# Mutating a nanobody against a uracil-DNA glycosylase-like protein

The target is a bacterial uracil-DNA glycosylase-like domain-containing protein.

Target sequence: MRTLPDHLRKGMKLVIGGCNPSVSSVRVGHYYAGRGNEFWPILYESGVVPEPFDYHDDRRVIEFGIGLTDLVKRPTKGVEELKREDFAEGRIVLSQKLEEFAPHVVAFNGKLTYEQFAQRRCKYGIQKELLYGARVYVLPSTSGANNKFKNEKLLHFRKLAKLVAKVEKTREVQAN

Starting nanobody, with both chains numbered sequentially: EVQLVESGGGLVQAGGSLRLSCVASGIIEVNVKMAWYRQPPGNERDWVATIDDDDTNYADSVKGRFTVSRDNAKNTLYLQMNSLEPEDTATYYCWDSWDFIWGQGTLVTVSS

Backbone model:
């Protein structure tokens, strides 16, 4: 099955996990390449990345300690085409990846993504429980189907950027 | 096992109103994201409206005319459709984001 490869490395400061790739993103071969997807502009405007990227640059985020993956690797036009079995398989596989690569912070792009991963309802923002030692942040979805105002999405991505910076500073102090 | 059953479809003249219901049988997670989709004859299924907790969202084509709501005590999702247009003719489907299940659909026909 053709899909997007993970962009993961051990010890990354942040991994961002989406629900599943869109058919259009897989056709193009890059993360968040769908028409109207706000991911890349928000990632720069929020300060998560230091330069303006577009989807062609998706492999380059690893240069900044940022990984990209999905909960489910099967591409669809919309998440409503997924089935329970996709998520059951995805939970096992993503859990193994997060344990192996041990990111410092994990951000889930969309409430649905985290809820299906954790099997419980959640609110946006920082989650109380750690995930293999990582802090967890739940973001509003950046897909074109999510009609939240851009300012609300940007606020959450800015909070994510601050969380990542705080976690990195804490780890530097403890390592010394 | 959770099943979703839509009802309330029928034939209505342009400008009229209908209220669709989607009843969930079995245990459904409270306030989970649920949605209405519609499939016009010979076309792909289109998103109509979503409710997640108390947050509602609508496709541009139905904003101001359609209202999604739910009654958790009855395990029922509603779609109030006002000012119906012939372009609203479709089979309407209920969808649940927790179990990723669909209802069988209810046909709405809007005549000019």
């Amino acid at each position: 099955m053709r899909t997007l490869p993970d962009h993961l490395r051990k010890g990354m400061k942040l991994v961002i996990g989406g629900c599943n790739p869109s058919v259009s993103s897989v056709r193009v071969g890059h993360y968040y390449a769908g028409r109207g997807n706000e991911f890349w502009p928000i990632l720069y405007e929020s300060g998560v990345v230091p330069e303006p990227f577009d989807y062609h640059d998706d492999r380059r985020v690893i240069e900044f300690g940022i990984g990209l993956t999905d909960l489910v690797k099967r591409p669809t036009k919309g998440v409503e085409e997924l089935k329970r079995e996709d998520f059951a398989e995805g939970r096992i596989v993503l859990s193994q990846k997060l344990e192996e690569f041990a990111p410092h912070v994990v951000a889930f792009n969309g409430k649905l993504t985290y809820e299906q991963f954790a099997q419980r309802r959640c609110k946006y923002g920082i989650q109380k429980e750690l995930l293999y030692g990582a802090r967890v942040y739940v973001l509003p979805s950046t897909s074109g189907a999510n009609n939240k105002f851009k300012n609300e999405k940007l606020l959450h991505f800015r909070k994510l950027a601050k969380l990542v910076a705080k976690v990195e500073k804490t780890r530097e102090v403890q390592a010394n | 096992e959770v099943q979703l059953v839509e009802s309330g479809g029928g034939l209505v003249q342009a400008g009229g109103s209908l209220r669709l219901s989607c009843v969930a049988s079995g245990i459904i997670e409270v306030n989970v994201k649920m949605a209405w989709y519609r499939q016009p004859p010979g076309n792909e299924r289109d998103w109509v409206a979503t409710i997640d907790d108390d947050d509602t969202n609508y496709a541009d084509s139905v904003k101001g005319r359609f209202t999604v709501s739910r009654d958790n005590a009855k395990n029922t999702l509603y779609l109030q459709m006002n000012s119906l247009e012939p372009e609203d003719t479709a089979t309407y489907y209920c969808w649940d984001s927790w179990d990723f299940i669909w209802g069988q659909g209810t046909l709405v026909t809007v005549s000019s």

All structures and binding changes described here are computational predictions, not measurements.

## Trial 1: V32W and W95S

The binder's Val32, in CDR1, grazes target Arg121, while its Trp95, in CDR3, rests against target Glu80. With V32W and W95S, computed binding goes down sharply. No reliable binding arrangement emerges, so contacts cannot explain the loss, and the starting design remains the running best.

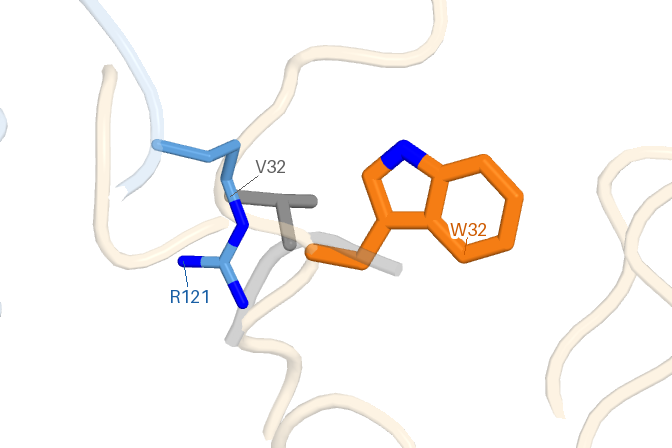
V32W near target Arg121, overlaid on the earlier design's pose, with the old side chain gray, the new one orange and target residues blue. The close-ups each come from a single predicted structure, whose polar contacts are dashed; the text follows the consensus of the predictions, so the two can differ.

## Trial 2: N31E and N57H

N31E replaces a CDR1 residue whose backbone hydrogen-bonds to target Arg121, and N57H a CDR2 residue that brushes target Asn147. The variant is expected to be a weaker binder and is dropped. Binder Glu31 keeps the backbone bond and His57 just reaches target Lys148, leaving no evident cause for the decline.

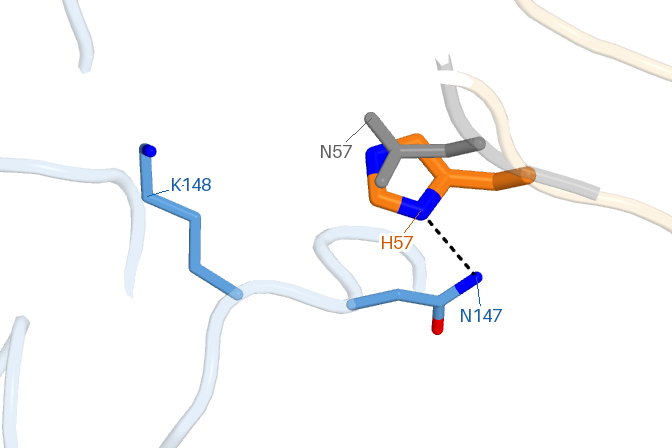
N57H beside target Asn147 and Lys148.

## Trial 3: V32L and N57P

V32L and N57P alter residues in light contact with target Arg121 and Asn147, respectively. Computed binding goes down. The new side chains only skim target Arg121 and Asn146. Elsewhere, despite some added packing, binder Asp53 loses its salt bridge to target Arg121, perhaps because proline constrains the CDR2 backbone, although neither mutation is tested alone.

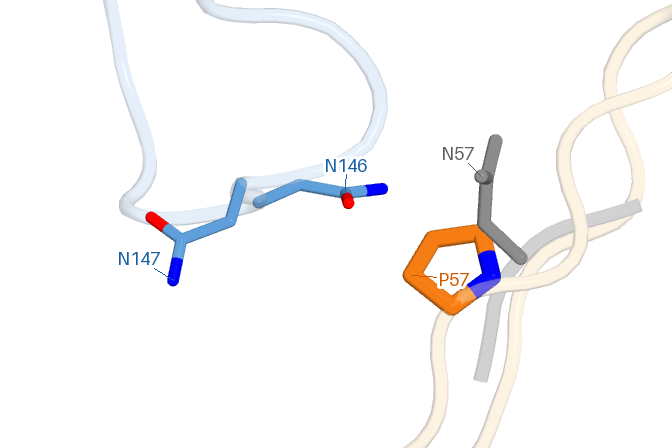
N57P beside target Asn146 and Asn147.

## Trial 4: D55E

D55E lengthens a CDR2 acid that forms a salt bridge with target Lys148. Computed binding is essentially unchanged, and the running best stands. Binder Glu55 gives up the bridge and approaches the like-charged target Glu152, but both it and binder Asn57 now lie against target Phe149. The new packing may offset the poorer electrostatics.

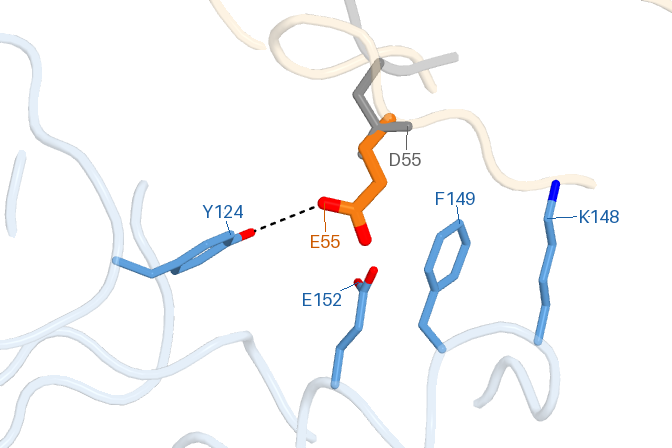
D55E among target Tyr124, Lys148, Phe149 and Glu152.

## Trial 5: W98T

The binder's Trp98, in CDR3, leans on target Gln119 and Arg120 and makes a backbone hydrogen bond to target Gln116. W98T is expected to give a weaker binder. Threonine has only a glancing contact with target Arg84, suggesting that the large indole both covers this surface and positions the backbone for its bond.

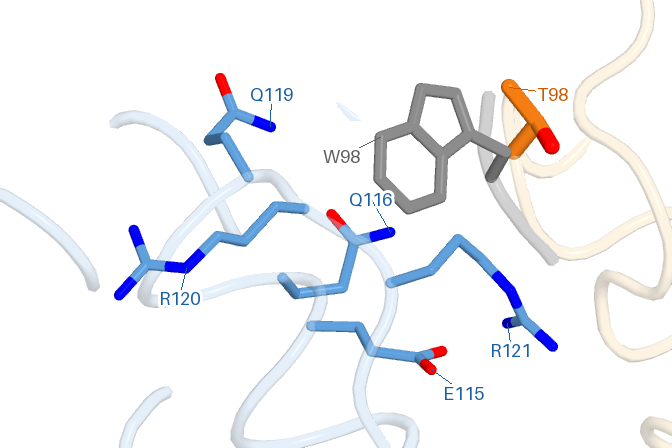
W98T with target Glu115, Gln116, Gln119, Arg120 and Arg121.

## Trial 6: D52K and D55F

D52K and D55F remove two CDR2 acids: Asp52, paired with target Lys111 and Arg121, and Asp55, paired with target Lys148. Computed binding goes down steeply. Binder Phe55 meets target Phe149, but Lys52 merely brushes target Tyr124. The binder's Asp53 also loses its bridges to target Lys111 and Arg121, and its Asn31 loses the backbone bond. Placing a positive charge against this basic patch is the likely, though not isolated, cause.

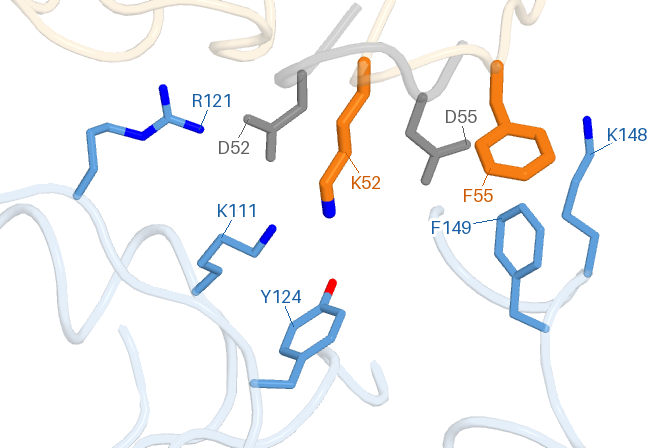
D52K and D55F with target Lys111, Arg121, Tyr124, Lys148 and Phe149.

## Trial 7: V32P and W95Y

V32P and W95Y replace the binder's valine near target Arg121 and its tryptophan against target Glu80. This design is expected to be a much weaker binder. Both contacts survive, but binder Ser97 and Trp98 lose their backbone bonds to target Gln116, while binder Asp99 and Phe100 engage target Arg84. CDR3 appears to shift into a poorer position, which either mutation could cause.

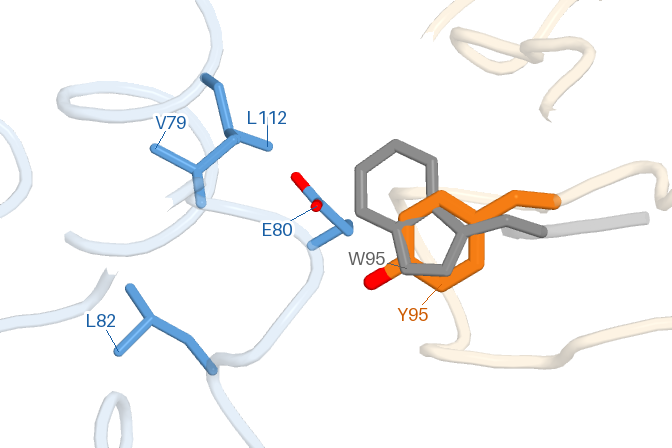
W95Y with target Val79, Glu80, Leu82 and Leu112.

## Trial 8: F100S

F100S removes a CDR3 ring nestled among target Leu82, Lys83, Phe87, Leu112 and Gln116. Computed binding holds about level, and the mutation is not kept. Serine makes only faint contacts, but binder Trp95, Ser97 and Trp98 gain packing against target Val79, Leu112 and Arg121, respectively, which may compensate.

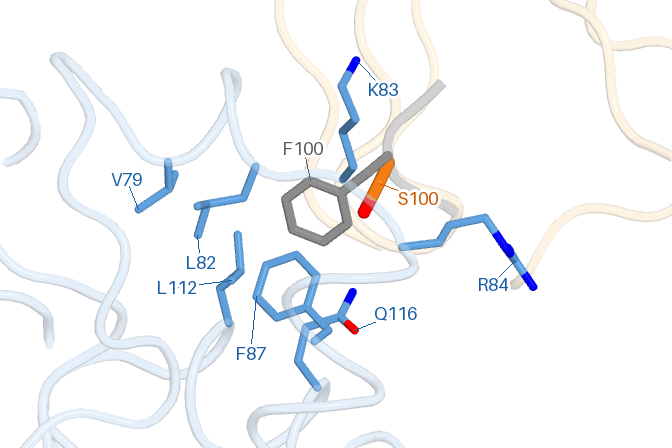
F100S with target Leu82, Lys83, Arg84, Phe87, Leu112 and Gln116.

## Trial 9: D53Y

The binder's Asp53, in CDR2, forms salt bridges with target Lys111, Arg121 and Lys123. With D53Y, computed binding goes down. Tyrosine only grazes target Lys111, Arg121 and Cys122, so this site probably rewards negative charge more than aromatic surface.

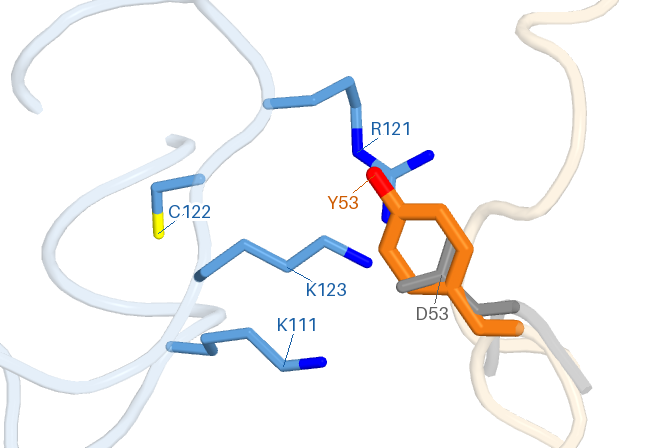
D53Y with target Lys111, Arg121, Cys122 and Lys123.

## Trial 10: D55E and F100M

Still on the starting design, D55E alters the partner of target Lys148, and F100M replaces the ring lying among target Leu82, Phe87 and Leu112. The pair is expected to make a stronger binder and becomes the running best.

Binder Met100 fits against target Leu82, Lys83, Arg84 and Phe87, binder Ser97 gains contact with target Leu112, and binder Glu55 again sits near target Glu152. Since D55E alone is neutral, the gain plausibly comes from flexible methionine adapting to this partly nonpolar surface, though it may require both mutations.

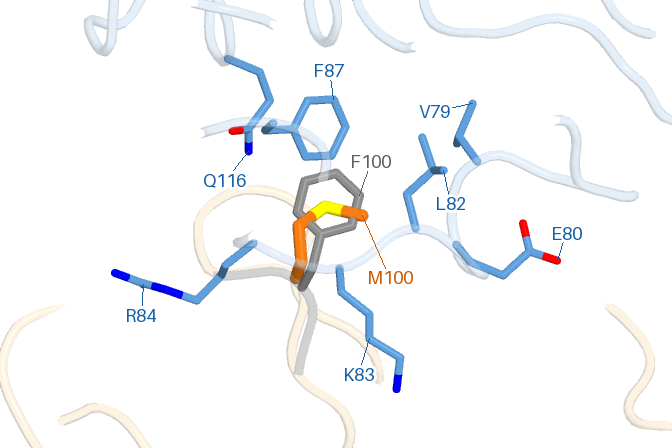
F100M with target Leu82, Lys83, Arg84, Phe87 and Gln116.

## Trial 11: K33M, D52E and N57D

In the new running best, Lys33 of CDR1 skims target Leu112, Asp52 bridges target Lys111 and Arg121, and Asn57 rests on target Phe149. After K33M, D52E and N57D, computed binding goes down by a wide margin. Binder Met33 settles against target Leu112 and Asp57 hydrogen-bonds to target Asn146, but Glu52 loses both salt bridges and nears target Glu115. The longer acid may overshoot its partners, although the other mutations could contribute.

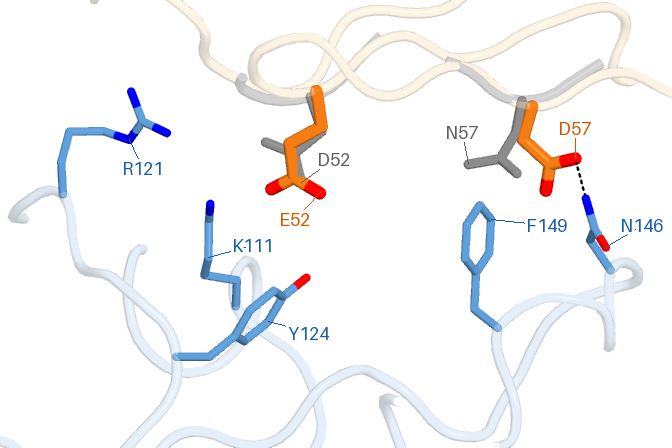
D52E and N57D with target Lys111, Arg121, Tyr124, Asn146 and Phe149.

## Trial 12: D53Y and S97Q

D53Y removes an acid paired with target Lys111 and Arg121. S97Q enlarges a CDR3 serine that contacts target Leu112 and bonds through its backbone to target Gln116. A far weaker binder is expected, and its placement on the target is uncertain. D53Y is already unfavorable in the starting design, and glutamine may add crowding.

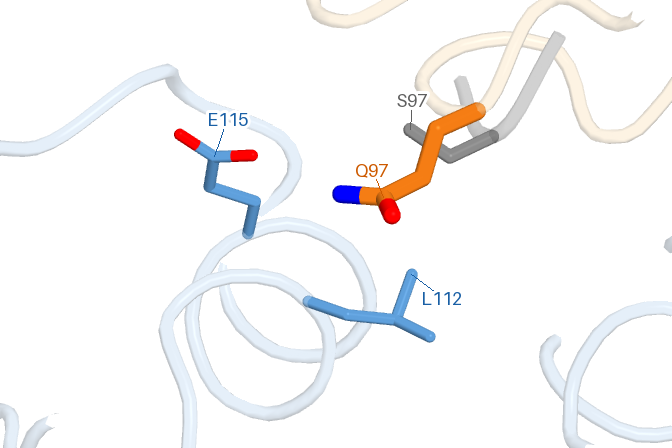
S97Q near target Leu112 and Glu115.

## Trial 13: S97G

S97G removes that serine's side chain, which lies against target Leu112. Computed binding goes up, and the mutation joins D55E and F100M in the running best. Glycine loses the Leu112 contact but retains the backbone bond to target Gln116. Contacts alone do not explain the gain; glycine may let the loop hold this bond with less strain.

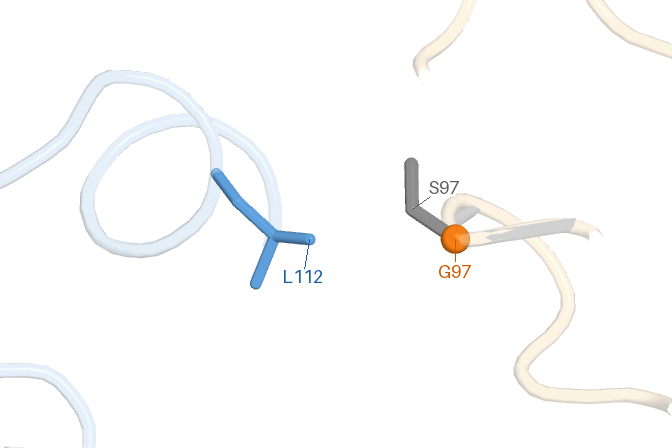
S97G beside target Leu112.

## Trial 14: V30Q, K33R and M34R

V30Q, K33R and M34R all fall in CDR1, where Val30 brushes target Arg121, Lys33 brushes target Leu112, and Met34 has no persistent target contact. The variant is expected to be a stronger binder, and all three are carried forward.

Binder Arg33 now lies firmly against target Leu112, and Trp95 gains contact with target Val79, while Gln30 and Arg34 of the binder remain as peripheral as their predecessors. Arginine's longer reach may improve packing, but the credit cannot be assigned to one mutation.

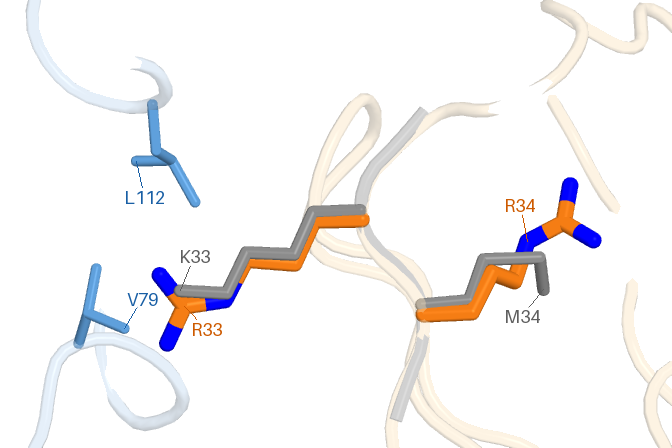
K33R and M34R with target Val79 and Leu112.

## Trial 15: N31P, D53G and M100I

N31P alters the residue whose backbone bonds to target Arg121, and D53G removes an acid bridging target Lys111 and Arg121. M100I replaces the methionine now seated against target Lys83, Phe87, Leu112 and Gln116. Computed binding goes down, so none is kept. Isoleucine retains much of the packing, but proline loses the backbone bond, glycine makes no lasting contact, and binder Asp52 loses its bridge to target Arg121. Erosion of this polar network is a likely explanation.

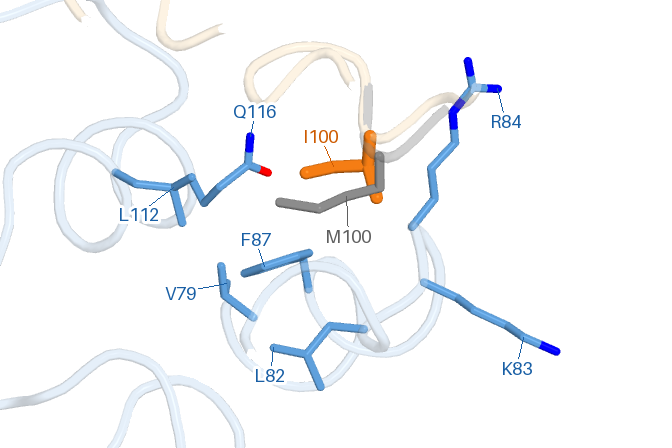
M100I with target Lys83, Arg84, Phe87, Leu112 and Gln116.

## The final design

The best design overall comes from trial 14 and carries V30Q, K33R, M34R, D55E, S97G and F100M. It is expected to be a much stronger binder than the starting nanobody, and its interface is predicted with confidence.

Final sequence: EVQLVESGGGLVQAGGSLRLSCVASGIIEQNVRRAWYRQPPGNERDWVATIDDDETNYADSVKGRFTVSRDNAKNTLYLQMNSLEPEDTATYYCWDGWDMIWGQGTLVTVSS

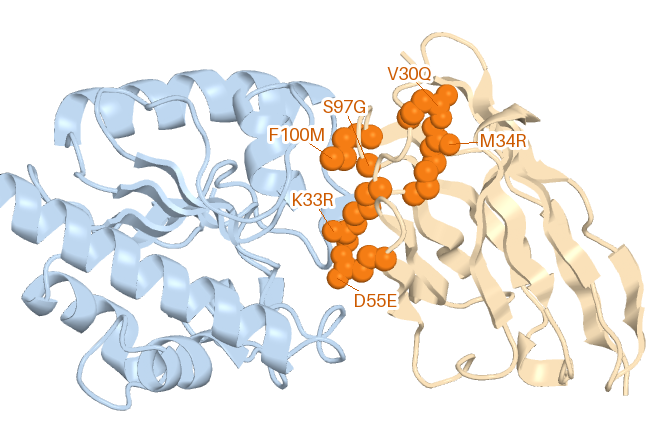
The final complex, with the target pale blue, the binder pale orange and the mutated side chains as orange spheres.

## What this target wants from a binder

The predictions favor aspartates at binder positions 52 and 53, facing target Lys111 and Arg121, supported by the backbone bond from binder Asn31. Every variant replacing either aspartate fares worse, even one that preserves the charge, though only D53Y is tested alone. The salt bridge from position 55 appears dispensable, with glutamate there ending up against target Tyr124 and Phe149.

In CDR3, they favor glycine at 97 and tryptophan at 98, both bonding through the backbone to target Gln116, and methionine at 100 against target Phe87 and Leu112, where an aromatic ring seems unnecessary. Binder Trp95 covers target Val79 and Glu80, and Arg33 of CDR1, favored as part of a group, meets target Leu112. The framework adds contacts that no trial probes: Tyr37 and Trp102 with target Glu80, Glu44 with target Lys77, and Glu1 with target Arg84.

The predictions argue against neutralizing or reversing the charges at binder positions 52 and 53, or shrinking Trp98. On the weaker evidence of combined mutations, they also discourage enlarging position 97, replacing Val32, Asn57 or Trp95, and introducing proline at 31.